The target is a bacterial DUF1761 domain-containing protein.

Target sequence: MNVKQQFGAALASAVVMMLTAGLWHEVIMAHFYEAETGAKHEGTGLILVSYLILGGLMSYFYRPNRIKTGTILQGLWFGALMGVLWVFPHELAMAGAHSEPLGYVFKNGLWHVVEQGVGGVVISWIYSRGDQVTS

Starting minibinder sequence: GPAEEAHKKEIKIISKIIKKLLKLTNKLIKASKSPDDKKALKDVKKILKLAEKLAKKGKTYYALIMIIAAIAVYLLFVD

The two are predicted to dock like this:
Amino acid sequence: MNVKQQFGAALASAVVMMLTAGLWHEVIMAHFYEAETGAKHEGTGLILVSYLILGGLMSYFYRPNRIKTGTILQGLWFGALMGVLWVFPHELAMAGAHSEPLGYVFKNGLWHVVEQGVGGVVISWIYSRGDQVTS
Amino acid sequence: GPAEEAHKKEIKIISKIIKKLLKLTNKLIKASKSPDDKKALKDVKKILKLAEKLAKKGKTYYALIMIIAAIAVYLLFVD
Repeated sequence: MNVKQQFGAALASAVVMMLTAGLWHEVIMAHFYEAETGAKHEGTGLILVSYLILGGLMSYFYRPNRIKTGTILQGLWFGALMGVLWVFPHELAMAGAHSEPLGYVFKNGLWHVVEQGVGGVVISWIYSRGDQVTS
Repeated sequence: GPAEEAHKKEIKIISKIIKKLLKLTNKLIKASKSPDDKKALKDVKKILKLAEKLAKKGKTYYALIMIIAAIAVYLLFVD
């Protein structure tokens, strides 16, 4: 039971998810929006805050629900489920309200499922290492 | 324009923070009695140097991420 472990897992997962998001947006921007303005660049602070909240909540909820030995697969499943929860209900509702094609919903949703899955792996890895540490 | 001036101020602030964190990290390395803590603090220093390089290139998003990564390494690996 270590507060440093919980905060460390929150921050580490946020870092990994933020890096993944940054690289994804740079790849997409290069392919689809070559002349995009700096508008997304101006939202850097809000993006960082959002991932810190996400990592913090994922670490908080993972902690009491983990198997004591902690498995990478459990972390992956937990993270993927958080990705579904975060994106699909809202995006489906918006697509329904605006009669938008579902292609973007699934593309964006699957991306975030992967992103949060990776975050969950990081969290589970950190908790399992902490659980193995001799006291 | 105004966007460029805001970005320049952002770089300046982030660089200042990194320099303070590097100073603190160097002091912690010198004060550390544990070889494992020294190793971890040297990794913190490497991450902060990467953050400084990224800030100087104007990559402030990634510089801030590296600062957060340095804090995570400290919390997880330094006693």

Every structure and every change in binding described here is a computer prediction, not a laboratory measurement.

Q: The starting design is our reference, meaning the best design so far. What happens when its third helix takes Leu75Lys and Leu76Met?

A: Predicted affinity decreases. One leucine becomes charged and the other more flexible, but neither the reference nor the mutant has a reliable placement on the target, so there are no contacts to explain the loss. Both edits are dropped.

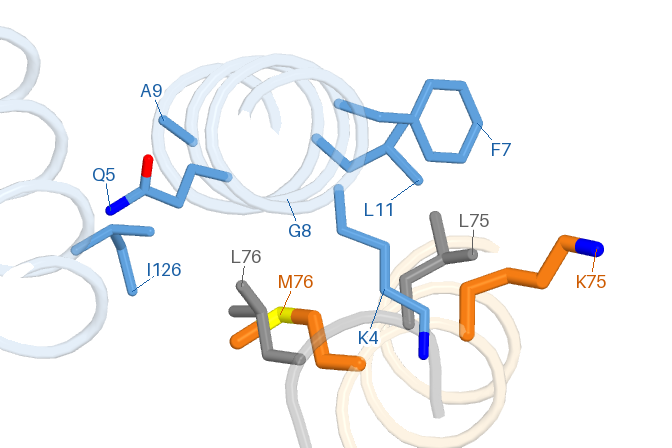
Binder edits Leu75Lys and Leu76Met, old side chains in gray and new in orange, with target residues including Phe7, Gly8 and Leu11 in blue. These views use one predicted model apiece and draw its polar contacts as dashes; the description keeps to bonds found in a majority of the models.

Q: What about Ala3Tyr in the binder's first helix, with Tyr61Ile, Tyr62Phe and Ala69His in its third?

A: The predicted effect is negative. Two alanines give way to rings and two tyrosine hydroxyls disappear, yet the binder's position stays uncertain. The reference stands.

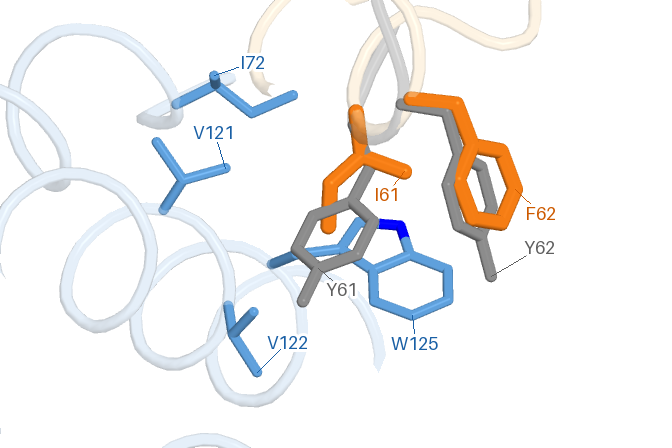
Tyr61Ile and Tyr62Phe near target Ile72, Val121, Val122 and Trp125, with the old binder overlaid on the new pose.

Q: Suppose the third helix takes Thr60His, Ala69Asp and Leu76Asn, and the loop after it Val78Asp. What follows?

A: This is expected to hurt. The set makes this part of the binder more polar and adds two negative charges. Without a trustworthy complex or separate mutants, no one edit can be blamed.

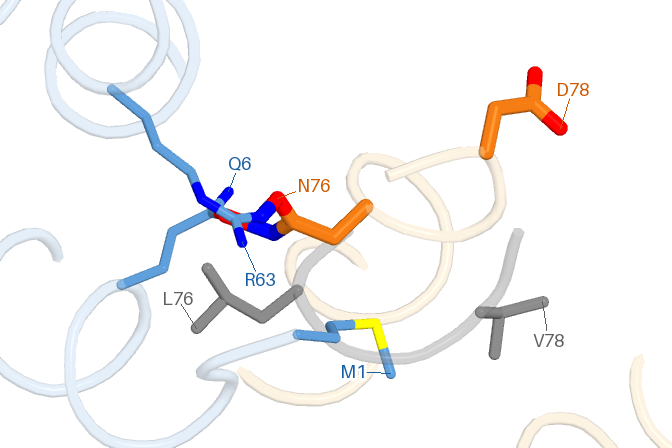
Leu76Asn and Val78Asp near target Met1, Gln6 and Arg63, with the old binder overlaid on the new pose.

Q: How do Ala72Glu and Leu76Phe, both in the third helix, fare?

A: They lower predicted affinity. A carboxylate and an aromatic ring now sit about one turn apart, but where they would meet the target is unresolved.

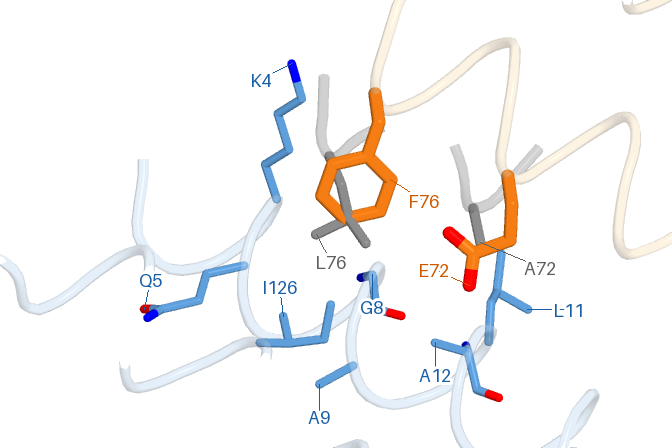
Ala72Glu and Leu76Phe with target residues including Gly8, Leu11 and Ile126.

Q: And Leu76Val by itself?

A: Its predicted effect is negative. Valine is shorter than leucine and generally less suited to a helix. Either property might matter, though neither design docks clearly enough to tell.

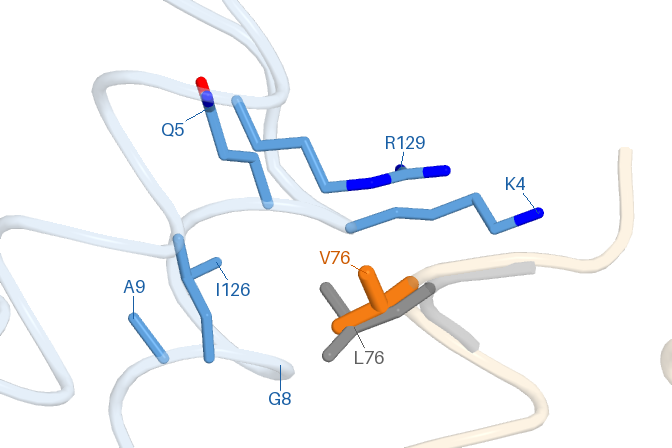
Leu76Val with target residues including Gly8, Ile126 and Arg129.

Q: What do two methionines in the third helix, Ile65Met and Leu76Met, do?

A: Predicted affinity decreases. Both positions stay hydrophobic while losing their branching, and no dependable binding arrangement emerges. The starting design remains the reference.

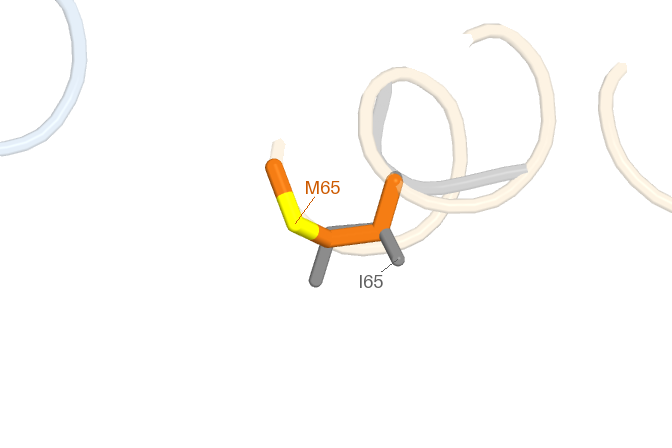
Ile65Met, with the old binder overlaid on the new pose and no target residue close enough to draw.

Q: What if the same helix takes Tyr62Trp?

A: The predicted effect is positive, and this mutant becomes the reference. The binder now has a credible placement, with its Trp62 resting against Leu19 and Gly22 on a target helix. Glycine has no side chain and leaves a shallow hollow, which the broad indole ring plausibly covers better than a single ring can.

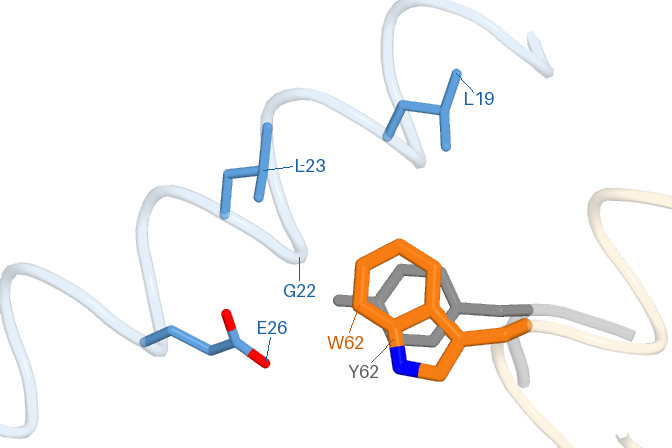
Tyr62Trp with target Leu19, Gly22, Leu23 and Glu26.

Q: With Trp62 kept, what comes of Tyr61Gln, Ile65Glu and Leu75Thr in the third helix, plus Asp79Gln at the tail?

A: Predicted affinity decreases sharply. In the reference, binder Tyr61 hydrogen-bonds to the backbone of target Met18 and Gly22 and lies against both, as well as Thr44. Binder Ile65 meets target Met18 and Leu19, Leu75 covers target Phe7 and Gly8, and Asp79 only grazes target Lys4.

The mutant loses its defined placement. Polar side chains probably serve this largely greasy surface poorly, although we cannot divide the cost among the edits.

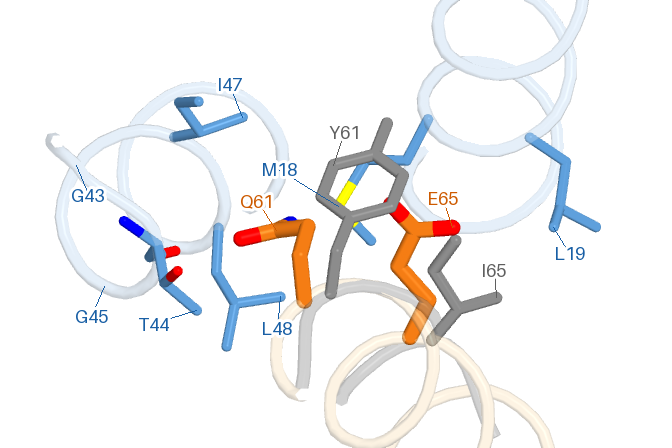
Tyr61Gln and Ile65Glu with target residues including Met18, Leu19 and Thr44.

Q: What about Gly1Ser at the binder's amino terminus and Asp37Asn in its second helix?

A: The pair is expected to help, and both edits join the reference. Neither position holds a steady contact with the target, before or after. The binder sheds a negative charge and a flexible glycine, but the contacts do not explain the gain.

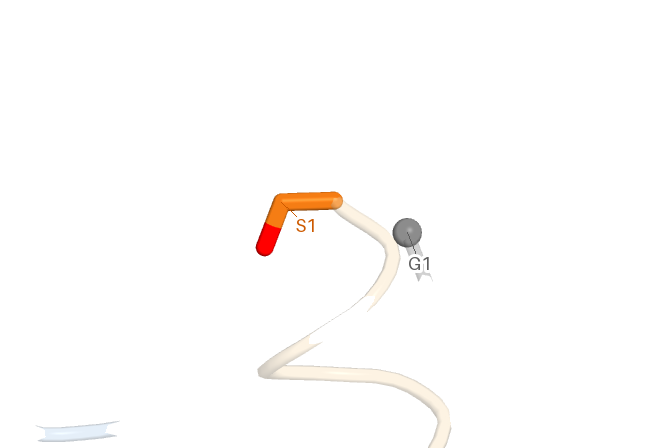
Gly1Ser, with no target residue close enough to draw.

Q: How does the third helix respond to Ile71Phe?

A: The predicted effect is strongly negative. Binder Ile71 sits against target Leu11, and with phenylalanine there the complex is no longer predicted with confidence. Both side chains are hydrophobic, so shape is the likely issue: a long, rigid ring may not fit where a compact, branched chain does.

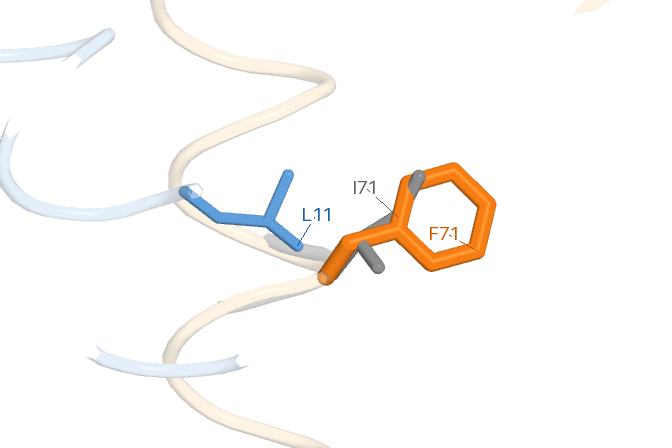
Ile71Phe beside target Leu11.

Q: What does Thr60Ser do, near the start of that helix?

A: It causes a large decrease in predicted affinity. The edit keeps the hydroxyl and removes a methyl group. Either residue just brushes target Thr44, and binder Tyr61 even gains a contact with target Ile47, so the contacts leave this loss unexplained. Thr60 stays.

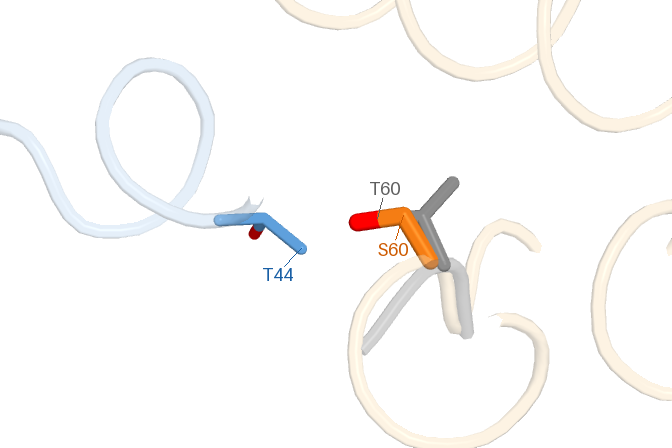
Thr60Ser beside target Thr44.

Q: Consider Tyr61Leu, Ile65Leu, Ile68Ala and Ala72Ile, all along the third helix. What do you expect?

A: The set is expected to hurt badly. Leucine cannot make the hydrogen bonds from binder Tyr61's side chain to the target backbone. Alanine removes most of Ile68, which reaches target Leu11, Val15, Leu48 and Leu52. Meanwhile position 65 changes shape beside target Met18 and Leu19, and position 72 grows beside target Leu11.

The mutant has no reliable docking position. Whichever edit matters most, keeping this face hydrophobic is evidently not enough.

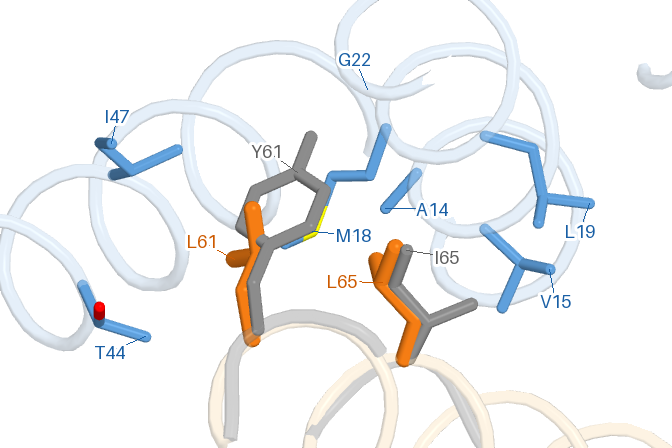
Tyr61Leu and Ile65Leu overlaid on the earlier design's pose, with target residues including Met18, Leu19, Gly22 and Thr44.

Q: What about Ala69Phe, in the middle of that helix?

A: Predicted affinity decreases. Binder Ala69 touches target Val15, and the much larger phenylalanine finds no further partner, though binder Tyr61 picks up target Ile47. The helices may lie too close here to hold a ring comfortably.

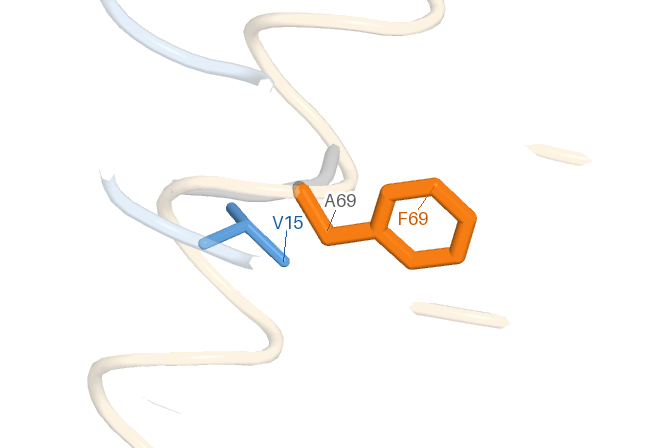
Ala69Phe beside target Val15.

Q: What happens with Ala6Asn in the first helix and Trp62Tyr in the third?

A: The predicted effect is negative, so the reference keeps Ala6 and Trp62. Position 6 has no stable target contact in either design. Like the tryptophan, Tyr62 lies against target Leu19, Gly22 and Glu26, and it adds a hydrogen bond to Glu26.

Elsewhere, binder Tyr61 loses its hydrogen bond to the target's Gly22 backbone, target Leu48 trades binder Ile68 for Tyr61, and binder Met66 reaches target Leu19. The result agrees with the earlier preference for tryptophan, although Ala6Asn may contribute. A new hydrogen bond need not improve the interface as a whole.

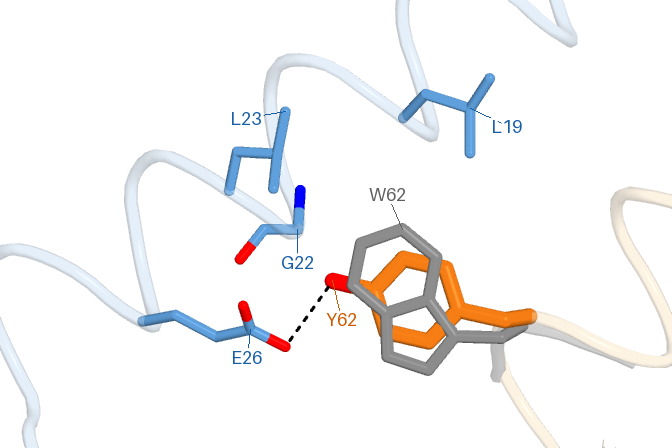
Trp62Tyr with target Leu19, Gly22, Leu23 and Glu26.

Q: How does Ile65Thr, in the third helix, fare?

A: Predicted affinity increases, and Thr65 is carried forward. Isoleucine contacts target Met18 and Leu19, whereas threonine contacts Val15 and Leu19. Threonine keeps the branch near the backbone but is smaller, which may let the helices settle together better. Binder Tyr61 also gains target Ile47, but that contact appears in losing mutants too and cannot alone explain the gain.

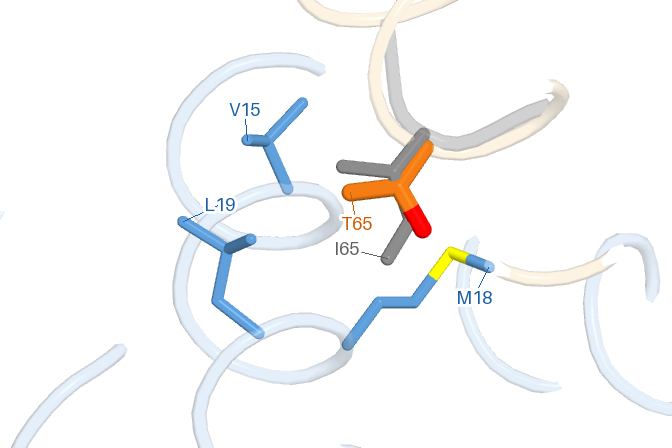
Ile65Thr with target Val15, Met18 and Leu19.

Q: One turn along the helix, what does Ala69Ser do?

A: It is expected to hurt. Serine keeps alanine's contact with target Val15, but brings a hydroxyl to a nonpolar neighbour and generally favors helices less. Since phenylalanine also loses here, the position seems to suit a side chain that is both small and nonpolar. Ala69 stays.

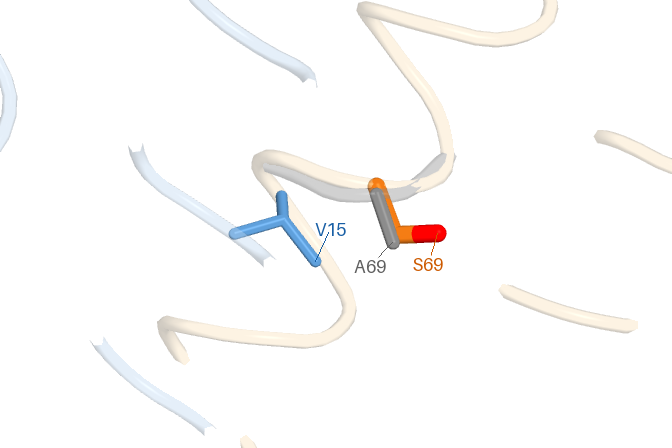
Ala69Ser beside target Val15.

Q: What about Ala3Leu, Ala6Lys and Glu10Phe in the first helix, with Ala40Ile in the second?

A: The predicted effect is positive, and all four enter the reference. Binder Ala6, which by now rests against target His41, gives way to a lysine that forms a salt bridge with Glu42 in a target loop. Position 3 shifts its faint contact from target His41 to Gly38, Ala39 and Glu42.

Binder Glu10 hydrogen-bonds to target Thr44, whereas Phe10 only skims Thr44 and Gly45, and binder Thr60 now bonds to Thr44 instead. Position 40 has no lasting target contact either way. The new charge pair is a plausible contributor, but no mutant isolates it.

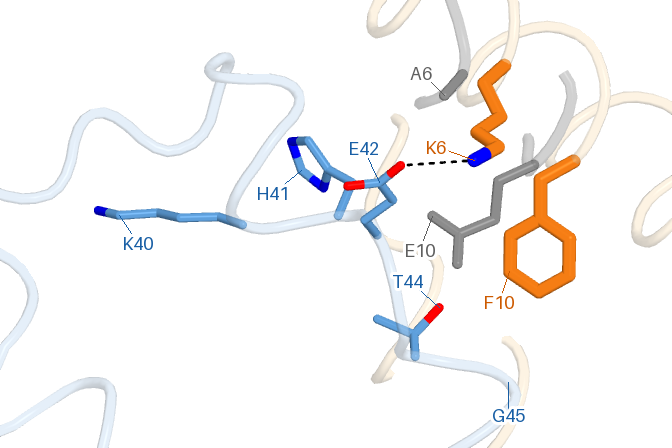
Glu10Phe and Ala6Lys with target residues including His41, Glu42 and Thr44.

Q: What do two glutamines in the third helix, Thr65Gln and Leu76Gln, bring?

A: A steep decrease in predicted affinity. In the reference, binder Thr65 fits against target Val15 and Leu19, and Leu76 against target Gly8 and Ile126. The mutant can no longer be placed with confidence. Long polar amides probably suit these nonpolar patches poorly, though either edit could account for most of the loss.

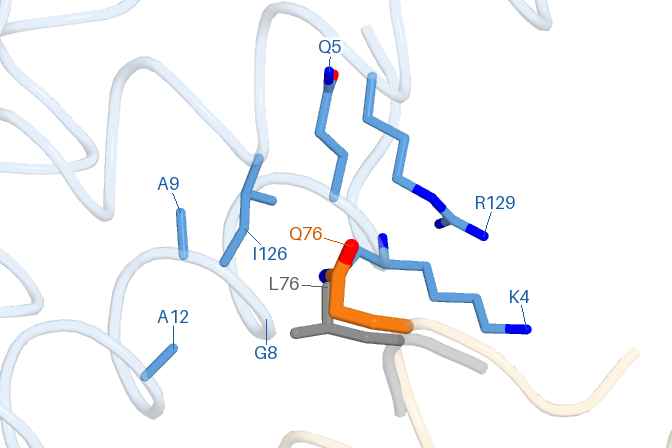
Leu76Gln with target residues including Gly8, Ile126 and Arg129.

Q: And Leu3Asn and Phe10Glu in the first helix, with Ala72Lys and Phe77Pro in the third?

A: The predicted effect is strongly negative, and the reference is unchanged. Binder Leu3 and Phe10 make only glancing contacts, while Ala72 sits against target Leu11 and Phe77 against target Arg129. The mutant has no convincing binding arrangement. Lysine would put a bulky charge beside a leucine, and proline removes the ring and can disrupt the helix end. Both are reasonable suspects, but neither is tested alone.

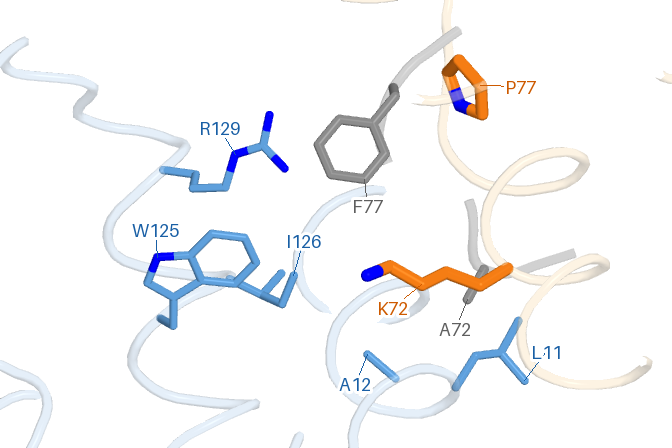
Ala72Lys and Phe77Pro with target residues including Leu11, Ile126 and Arg129.

The best design overall carries Gly1Ser, Ala3Leu, Ala6Lys, Glu10Phe, Asp37Asn, Ala40Ile, Tyr62Trp and Ile65Thr. Its predicted binding is far better than that of the starting design, and its interface is modelled with moderate confidence.

Final sequence: SPLEEKHKKFIKIISKIIKKLLKLTNKLIKASKSPDNKKILKDVKKILKLAEKLAKKGKTYWALTMIIAAIAVYLLFVD

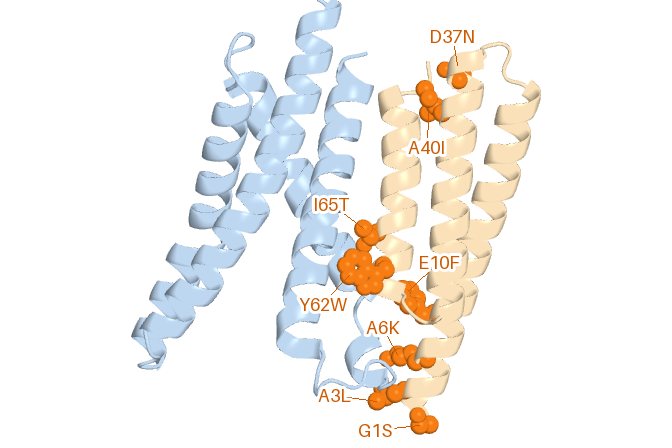
The whole final complex, with the target in pale blue, the binder in pale orange and side chains that differ from the start as orange spheres.

So what does this target want? The predictions favor a binder whose third helix lays a closely fitted, mostly nonpolar face along target Phe7, Leu11, Val15, Met18, Leu19 and Gly22. At one end they favor the broad ring of binder Trp62, beside Tyr61, which hydrogen-bonds to the target backbone, and Thr60, which bonds to target Thr44. Along the middle they favor compact Thr65, small Ala69 and branched Ile71.

Binder Leu64, Ile68, Ala72, Leu75, Leu76 and Phe77 complete the packing, and the backbone of Val78 bonds to target Lys4. From the first helix, His7 meets target His41 and Lys6 pairs with target Glu42. These roles, like that of Tyr61, rest on modelled contacts and mostly on grouped edits, so they are less certain.

Single edits argue against serine at binder positions 60 and 69, and against phenylalanine at 69 and 71. Grouped edits suggest avoiding charges or long polar side chains on the nonpolar face, the loss of Tyr61 or Ile68, and proline in the contacting helix.